# Mutating a nanobody against a DUF6572 domain

The surface covered by this nanobody, on a bacterial DUF6572 domain-containing protein, comprised a helical face of mixed polar and greasy side chains, a neighbouring aromatic-rich strand and the end of the chain. Every structure and binding outcome here was computed, and none was measured.

Target sequence: MDLDKVDGIGVDKKQSKIALIIADHLEWEDEYNHLKILQEKINSYISFIESKQVYEIYPEYSNIRNFIFDFRFKYKITANCFL

Starting nanobody: QVQLQESGGGLVQAGGSLRLSCAASGSLFSFETVGWYRQAPGKEREFVAGINMFGGTNYADSVKGRFTISRDNAKNTVYLQMNSLKPEDTAVYYCAVARLLLLLDELRRADAYDYWGQGTQVTVSS

Predicted complex (target, then binder):
């Protein structure tokens, strides 16, 4: 996961929200370490939103204030993903 | 920058119930992690319960099964439902907020929380 880049961004048409994509290609061999890496990516996005840098880089979304995270997992063993 | 307002404290007899509320303003509440801590006179502040942005929760062993933390993002409010109260639950209860996602084990770490409320007194009489 690249903390310096937005993996993807779009509008969730159904809910009028900005979707920030998290592309996760890691295996779940070390679940806790994987959760820490995922936490770090999520928190970089939170900082990006709270600083309003998201609107500096994507001014076309300046009228949308609600966000969701869209998780794209290559390996779907996620029963304990957020424990 | 985050403003926290605790409410719902008071005097209650043992075996009774109270619901504490923590209302947050001035932030992106749906991403915030919220914890409840308490401090009895002459004791260190201790973790009670926490809830993260995904609704994951953690509870101190002493309150597990009696207390329930929940959140209402539309109202920017977190609740602590306290049932089967004991005199040992007497303390000042503090709401705390981290502006980041905390993993479930991290909910217990007081140094992870950035903003703290003023506290609300809970007194449980025998």
């Amino acid at each position: 996961m690249d903390l310096d880049k937005v993996d993807g961004i779009g509008v969730d048409k159904k809910q009028s929200k900005i979707a920030l994509i998290i592309a996760d290609h890691l295996e779940w061999e070390d679940e806790y370490n994987h959760l820490k890496i995922l936490q770090e990516k999520i928190n970089s996005y939170i900082s990006f939103i709270e600083s309003k840098q998201v609107y500096e880089i994507y001014p076309e979304y300046s009228n949308i204030r609600n966000f969701i995270f869209d998780f794209r997992f290559k390996y779907k063993i996620t029963a304990n993903c957020f424990l | 920058q985050v403003q926290l307002q605790e409410s719902g404290g008071g005097l209650v007899q043992a075996g009774g119930s109270l619901r504490l509320s923590c209302a947050a303003s001035g932030s992106l509440f749906s991403f915030e992690t919220v914890g409840w801590y308490r401090q009895a006179p002459g004791k260190e502040r201790e973790f009670v319960a926490g809830i993260n942005m995904f609704g994951g929760t953690n509870y101190a062993d002493s309150v597990k099964g009696r207390f329930t933390i929940s959140r209402d993002n539309a109202k920017n409010t977190v609740y602590l439902q306290m049932n089967s109260l004991k005199p040992e639950d007497t303390a000042v209860y503090y709401c705390a907020v981290a502006r980041l996602l905390l993993l479930l084990d991290e909910l217990r770490r007081a140094d992870a929380y950035d903003y703290w409320g003023q506290g609300t007194q809970v007194t449980v009489s025998s």

Numbering runs sequentially along each chain, without an antibody scheme. The binder's CDR3 lay along the target's helix from Y32 to E50 and reached its F82 and L83, while CDR1 and CDR2 covered the helix's far end and the strand from F67 to F71. Each step mutated the parent, meaning the best design so far.

## 1. L102F

L102F was a large predicted loss for binding. This CDR3 leucine had only grazed target Q39, yet with phenylalanine the complex could not be modelled reliably. The rigid ring may not have fitted, though the contacts did not establish that.

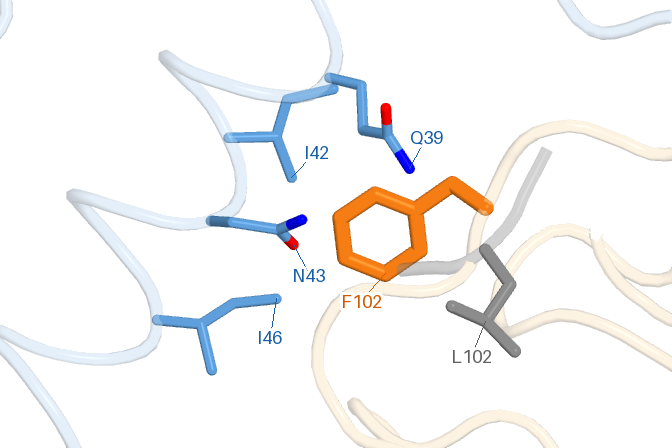
L102F laid onto the parent's pose near target Q39, I42, N43 and I46, with the old side chain gray, the new orange and target residues blue. These views use one predicted model apiece and draw its polar contacts as dashes; the text goes by what most predictions agree on, which may be fewer bonds.

## 2. L100G

With L100G, predicted affinity stayed about where it was. The CDR3 leucine had rested against target N43, whereas glycine merely brushed N43 and I46. Leucine against a polar amide apparently contributed little, and the parent was retained.

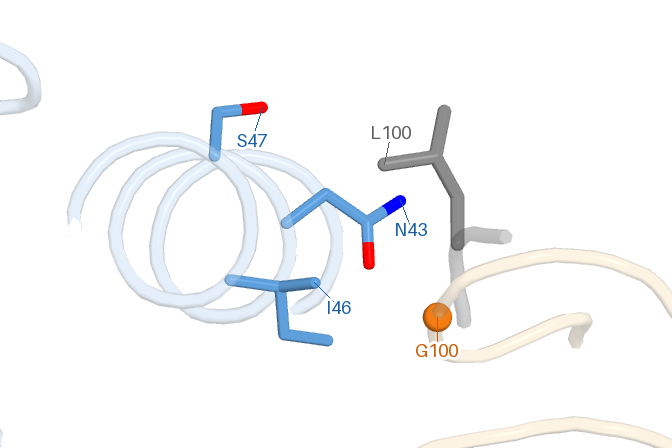
L100G with target N43, I46 and S47.

## 3. F31V

F31V produced looser modelled binding than the parent. The CDR1 ring had bridged helix and strand, touching target I46, F67 and F69. Valine kept no steady contact, presumably being too short for this hydrophobic patch. Binder L28 also lost its contact with target E50.

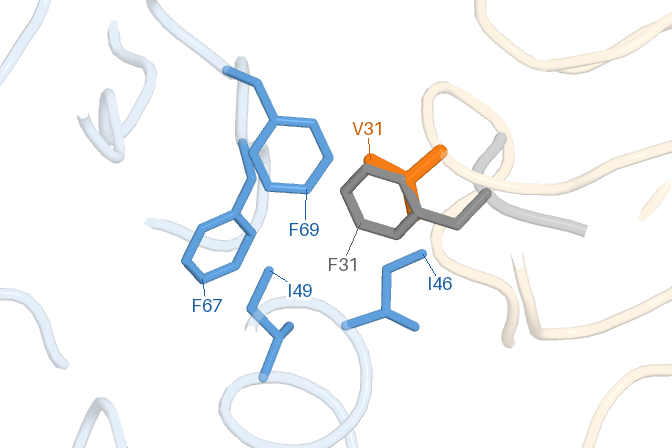
F31V with target I46, I49, F67 and F69.

## 4. L103W

The predicted interaction suffered with L103W. In CDR3, leucine had nestled among target Y32, L35, K36 and Q39. Tryptophan hydrogen-bonded to the L35 backbone and reached F82 and L83, but gave up Y32 and K36. Binder D105 lost its hydrogen bond to target Y32 too, suggesting that the bulk displaced the loop.

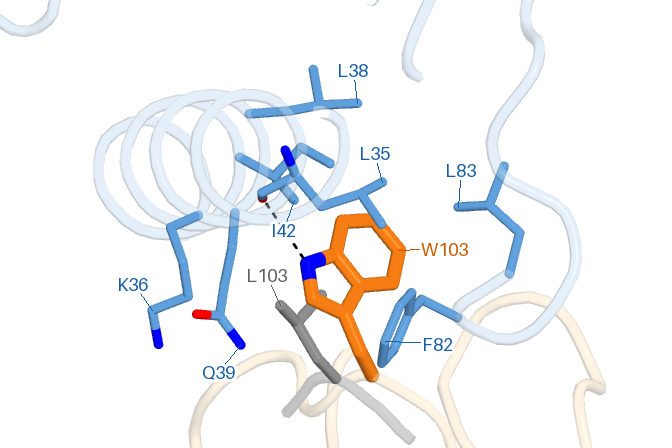
L103W with target L35, K36, Q39, F82 and L83.

## 5. E106F

E106F was likely to be highly detrimental to binding. The CDR3 glutamate had formed a salt bridge with target K36 and a hydrogen bond with Q39. Phenylalanine can supply neither, which probably explains why no dependable pose emerged.

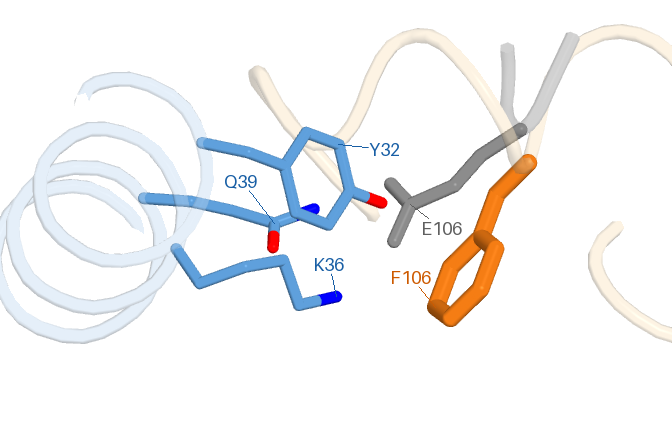
E106F laid onto the parent's pose near target Y32, K36 and Q39.

## 6. L103N

L103N was predicted to reduce affinity sharply, leaving the binder's placement uncertain. Asparagine is close to leucine in size but polar, so the niche among target Y32, L35, K36 and Q39 seemed to need a hydrophobic occupant.

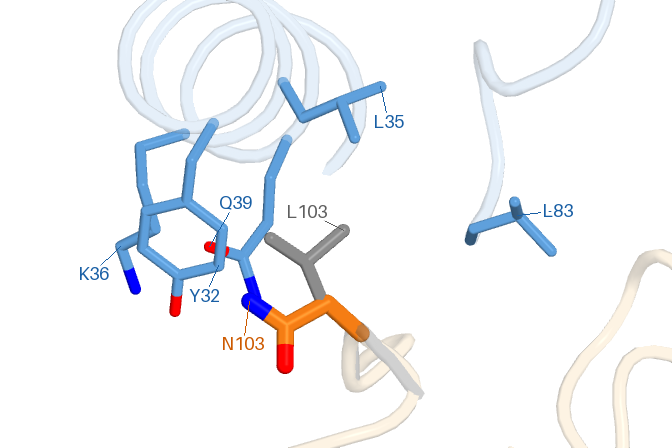
L103N laid onto the parent's pose near target Y32, L35, K36 and Q39.

## 7. E106S

E106S was a heavy loss for computed binding, and no trustworthy complex resulted. Serine is polar, but lacks glutamate's charge and reach toward target K36 and Q39. That a small residue fared as poorly as phenylalanine pointed to the missing carboxylate as the cause.

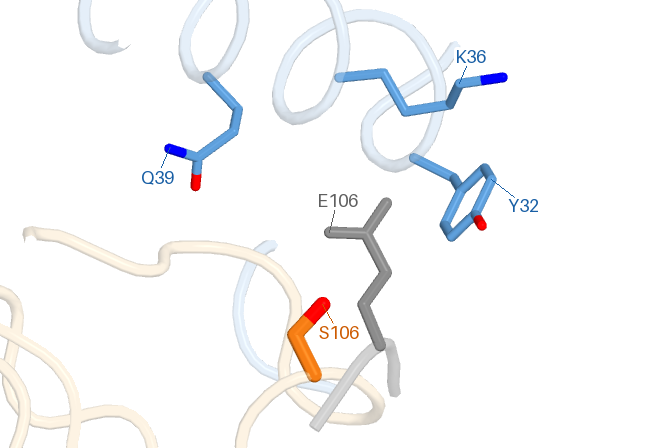
E106S with target Y32, K36 and Q39.

## 8. L103F

With L103F, predicted affinity fell. The ring kept leucine's contacts with target Y32, L35 and K36 but lost Q39, as did binder L101. Binder R99 gained a hydrogen bond to target S47, evidently not enough to compensate. Hydrophobicity alone seemed insufficient at 103, and shape mattered too.

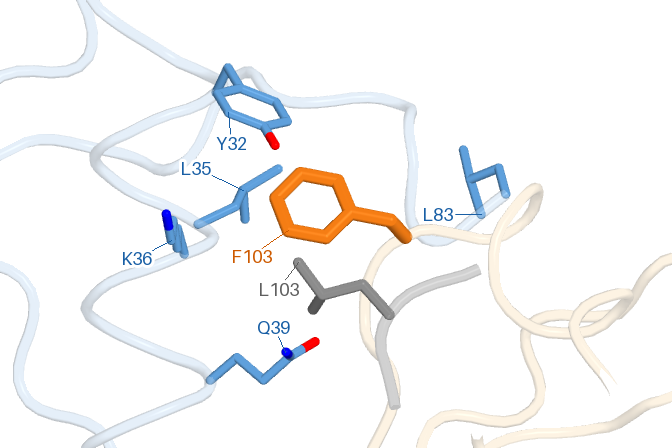
L103F with target Y32, L35, K36 and Q39.

## 9. L100V

L100V gave roughly equivalent modelled binding. Valine leaned on target N43 as leucine had, again suggesting that this side chain did little work. The starting design remained the parent.

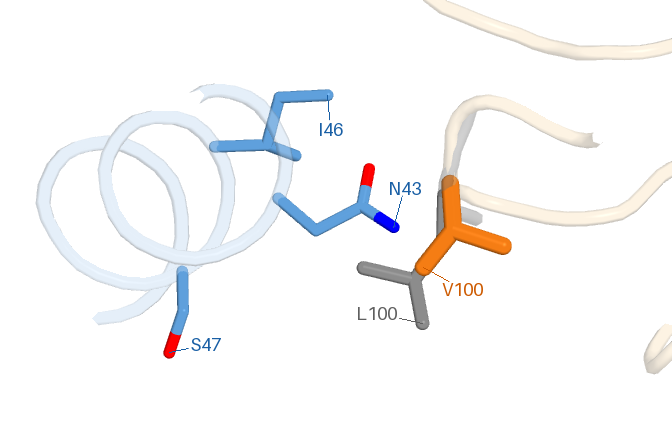
L100V with target N43, I46 and S47.

## 10. E32Y

The predicted interaction benefited from E32Y. The binder's CDR1 glutamate had sat close to target E50, like charge against like. Tyrosine replaced that probable repulsion with a hydrogen bond to E50, and either effect could have helped.

CDR3 shifted as well. Binder R99 hydrogen-bonded to target S47, and L100 touched I42 and bonded to N43 through its backbone, while L101 let go of Q39. This variant became the parent.

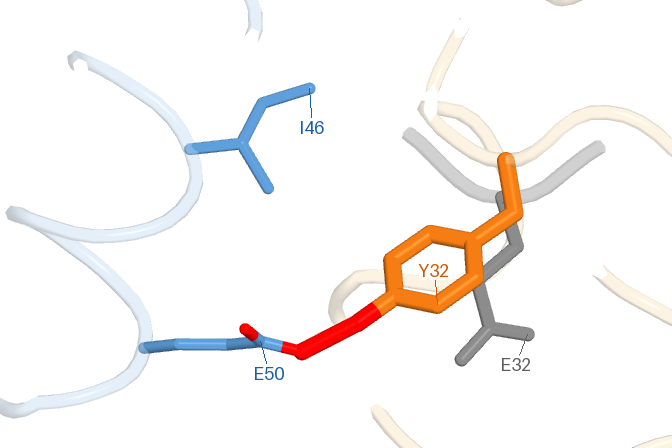
E32Y with target I46 and E50.

## 11. L100G

L100G, now on the E32Y parent, was likely to be beneficial for binding. Glycine surrendered leucine's contact with target I42 and its backbone bond to N43, only skimming N43 and I46. Binder R99 and L102 also lost hydrogen bonds, but L101 recovered its backbone bond to target Q39 and settled against Q39 and I42.

Glycine may have let L101 reseat itself. That would fit the neutral result in step 2, where the parent's L101 already had those contacts. E32Y+L100G was carried forward.

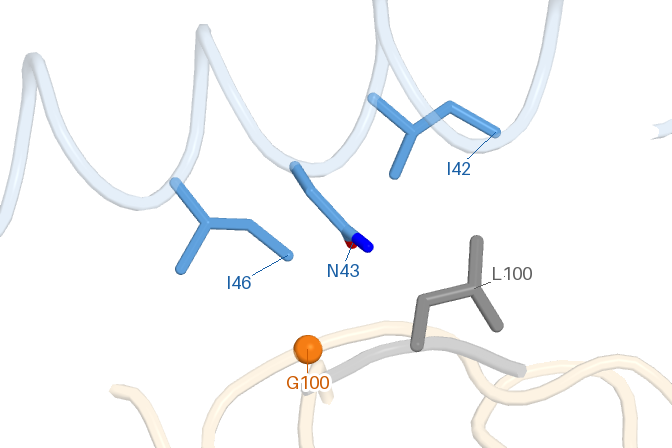
L100G with target I42, N43 and I46.

## 12. E106D

E106D was predicted to reduce affinity. Aspartate kept the salt bridge to target K36 but lost the hydrogen bond to Q39, and binder L103 and D105 both came away from target Y32. Keeping the charge apparently softened the loss relative to serine or phenylalanine, but length also seemed to count.

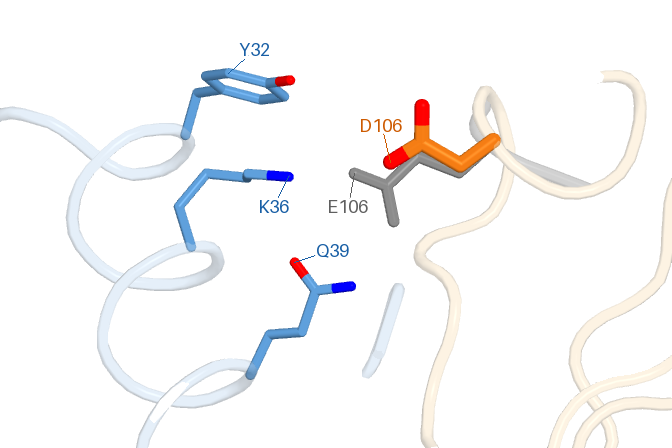
E106D with target Y32, K36 and Q39.

## 13. L28Q

L28Q was about neutral for predicted binding. Glutamine lay against target I49 and E50 just as the CDR1 leucine had, and binder M53 picked up target I42. This edge of the site seemed to tolerate a polar residue, and the parent stayed unchanged.

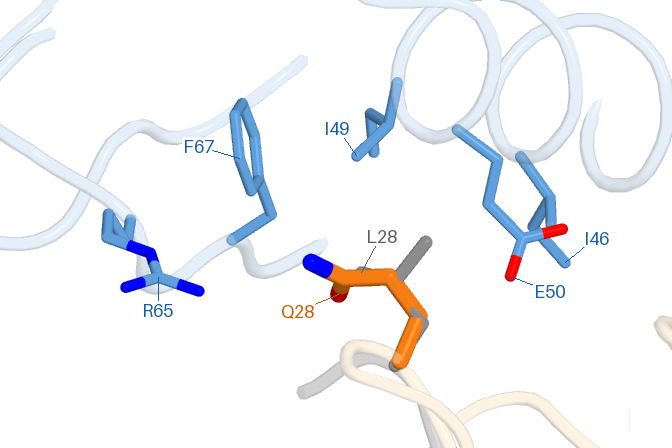
L28Q with target I46, I49 and E50.

## 14. L102M

With L102M, expected affinity hardly moved, and the parent was kept. Methionine, like leucine, made only glancing contact with target Q39. A flexible chain could perhaps be accommodated where the ring of step 1 could not.

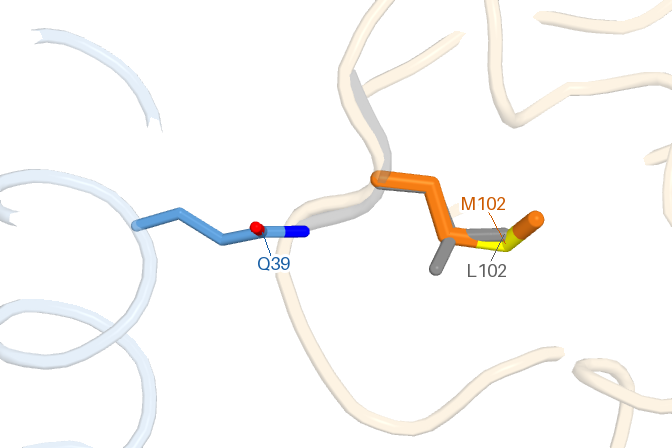
L102M with target Q39.

## 15. N52M

N52M produced much looser modelled binding. Both side chains at this CDR2 position scarcely reached target L83. Elsewhere, binder F54 lost target I42, which M53 gained, and binder L104 lost target F82. The asparagine may have supported the loop's shape, but its direct contacts did not explain so large a drop.

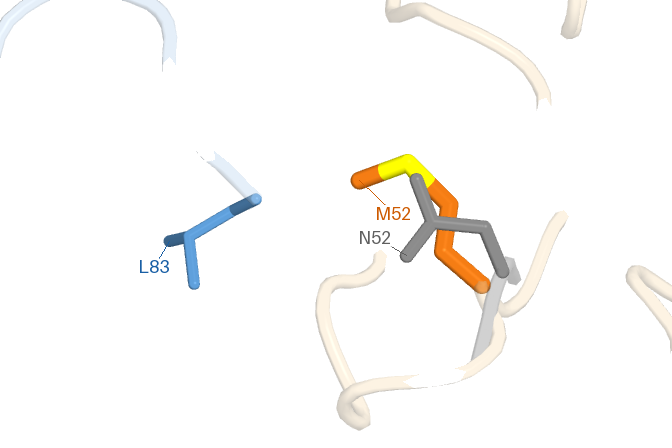
N52M with target L83.

## 16. L101S

The predicted interaction suffered badly with L101S. This CDR3 leucine had lain against target Q39 and I42, with backbone hydrogen bonds to Q39 and N43. Serine retained only a faint touch on Q39, so the side chain had probably held that backbone in place. CDR1 gained contacts, but in CDR2, binder M53 lost target F69 and F54 lost I42 and L83.

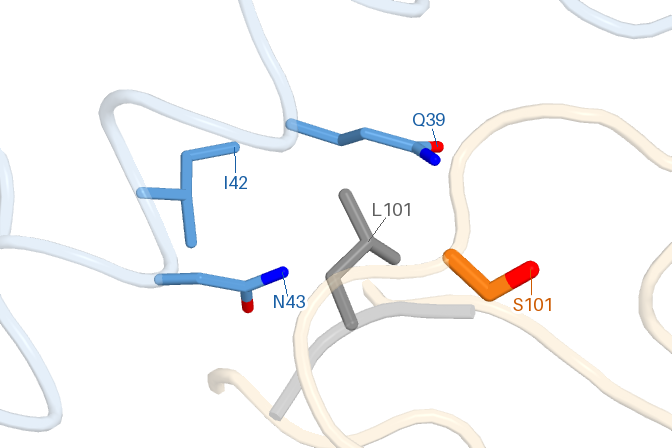
L101S with target Q39, I42 and N43.

## 17. L103R

L103R was likely to be detrimental to binding. Arginine hydrogen-bonded to target Y32 and Q39 and reached L83, but abandoned leucine's contact with L35. Binder D105 lost target Y32, and the salt bridge from binder E106 to target K36 broke. A positive charge beside that lysine plausibly disturbed the polar network.

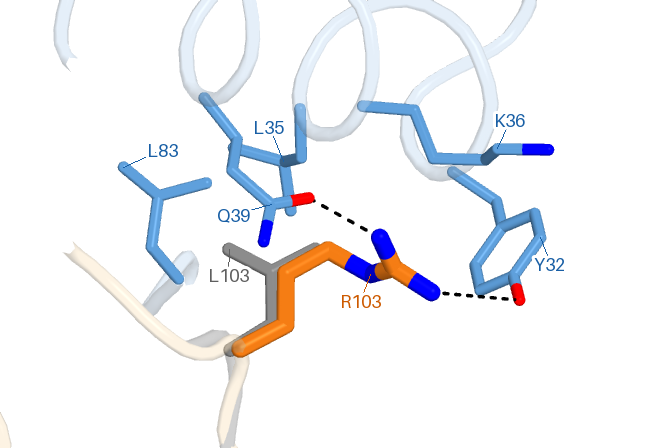
L103R with target Y32, L35, K36, Q39 and L83.

## The resulting design

The best design was E32Y+L100G, with a confidently modelled interface and far better predicted binding than the start.

Final nanobody: QVQLQESGGGLVQAGGSLRLSCAASGSLFSFYTVGWYRQAPGKEREFVAGINMFGGTNYADSVKGRFTISRDNAKNTVYLQMNSLKPEDTAVYYCAVARGLLLLDELRRADAYDYWGQGTQVTVSS

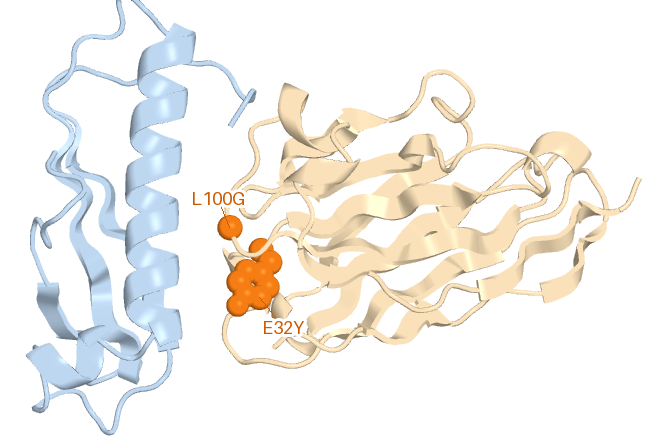
The final complex, with the target pale blue, the binder pale orange and the mutated side chains as orange spheres.

## What this target wants

The predictions favored hydrophobic anchors of the right shape: binder F31 over target I46, F67 and F69, L101 against Q39 and I42, and L103 in the niche beside L35. They also favored glutamate at binder 106, long enough to engage both target K36 and Q39. Near target E50 they preferred a neutral hydrogen-bond donor, tyrosine, at binder 32, and with that in place, glycine at 100. Binder M53, F54, R99, L104 and D105 completed the interface but were never mutated.

Binder 28 accepted glutamine and 102 accepted methionine. The models argued against an acid facing target E50, and in the binder against shrinking 31 or 101, aromatic or polar replacements at 103, shortening or neutralizing 106, phenylalanine at 102 and methionine at 52.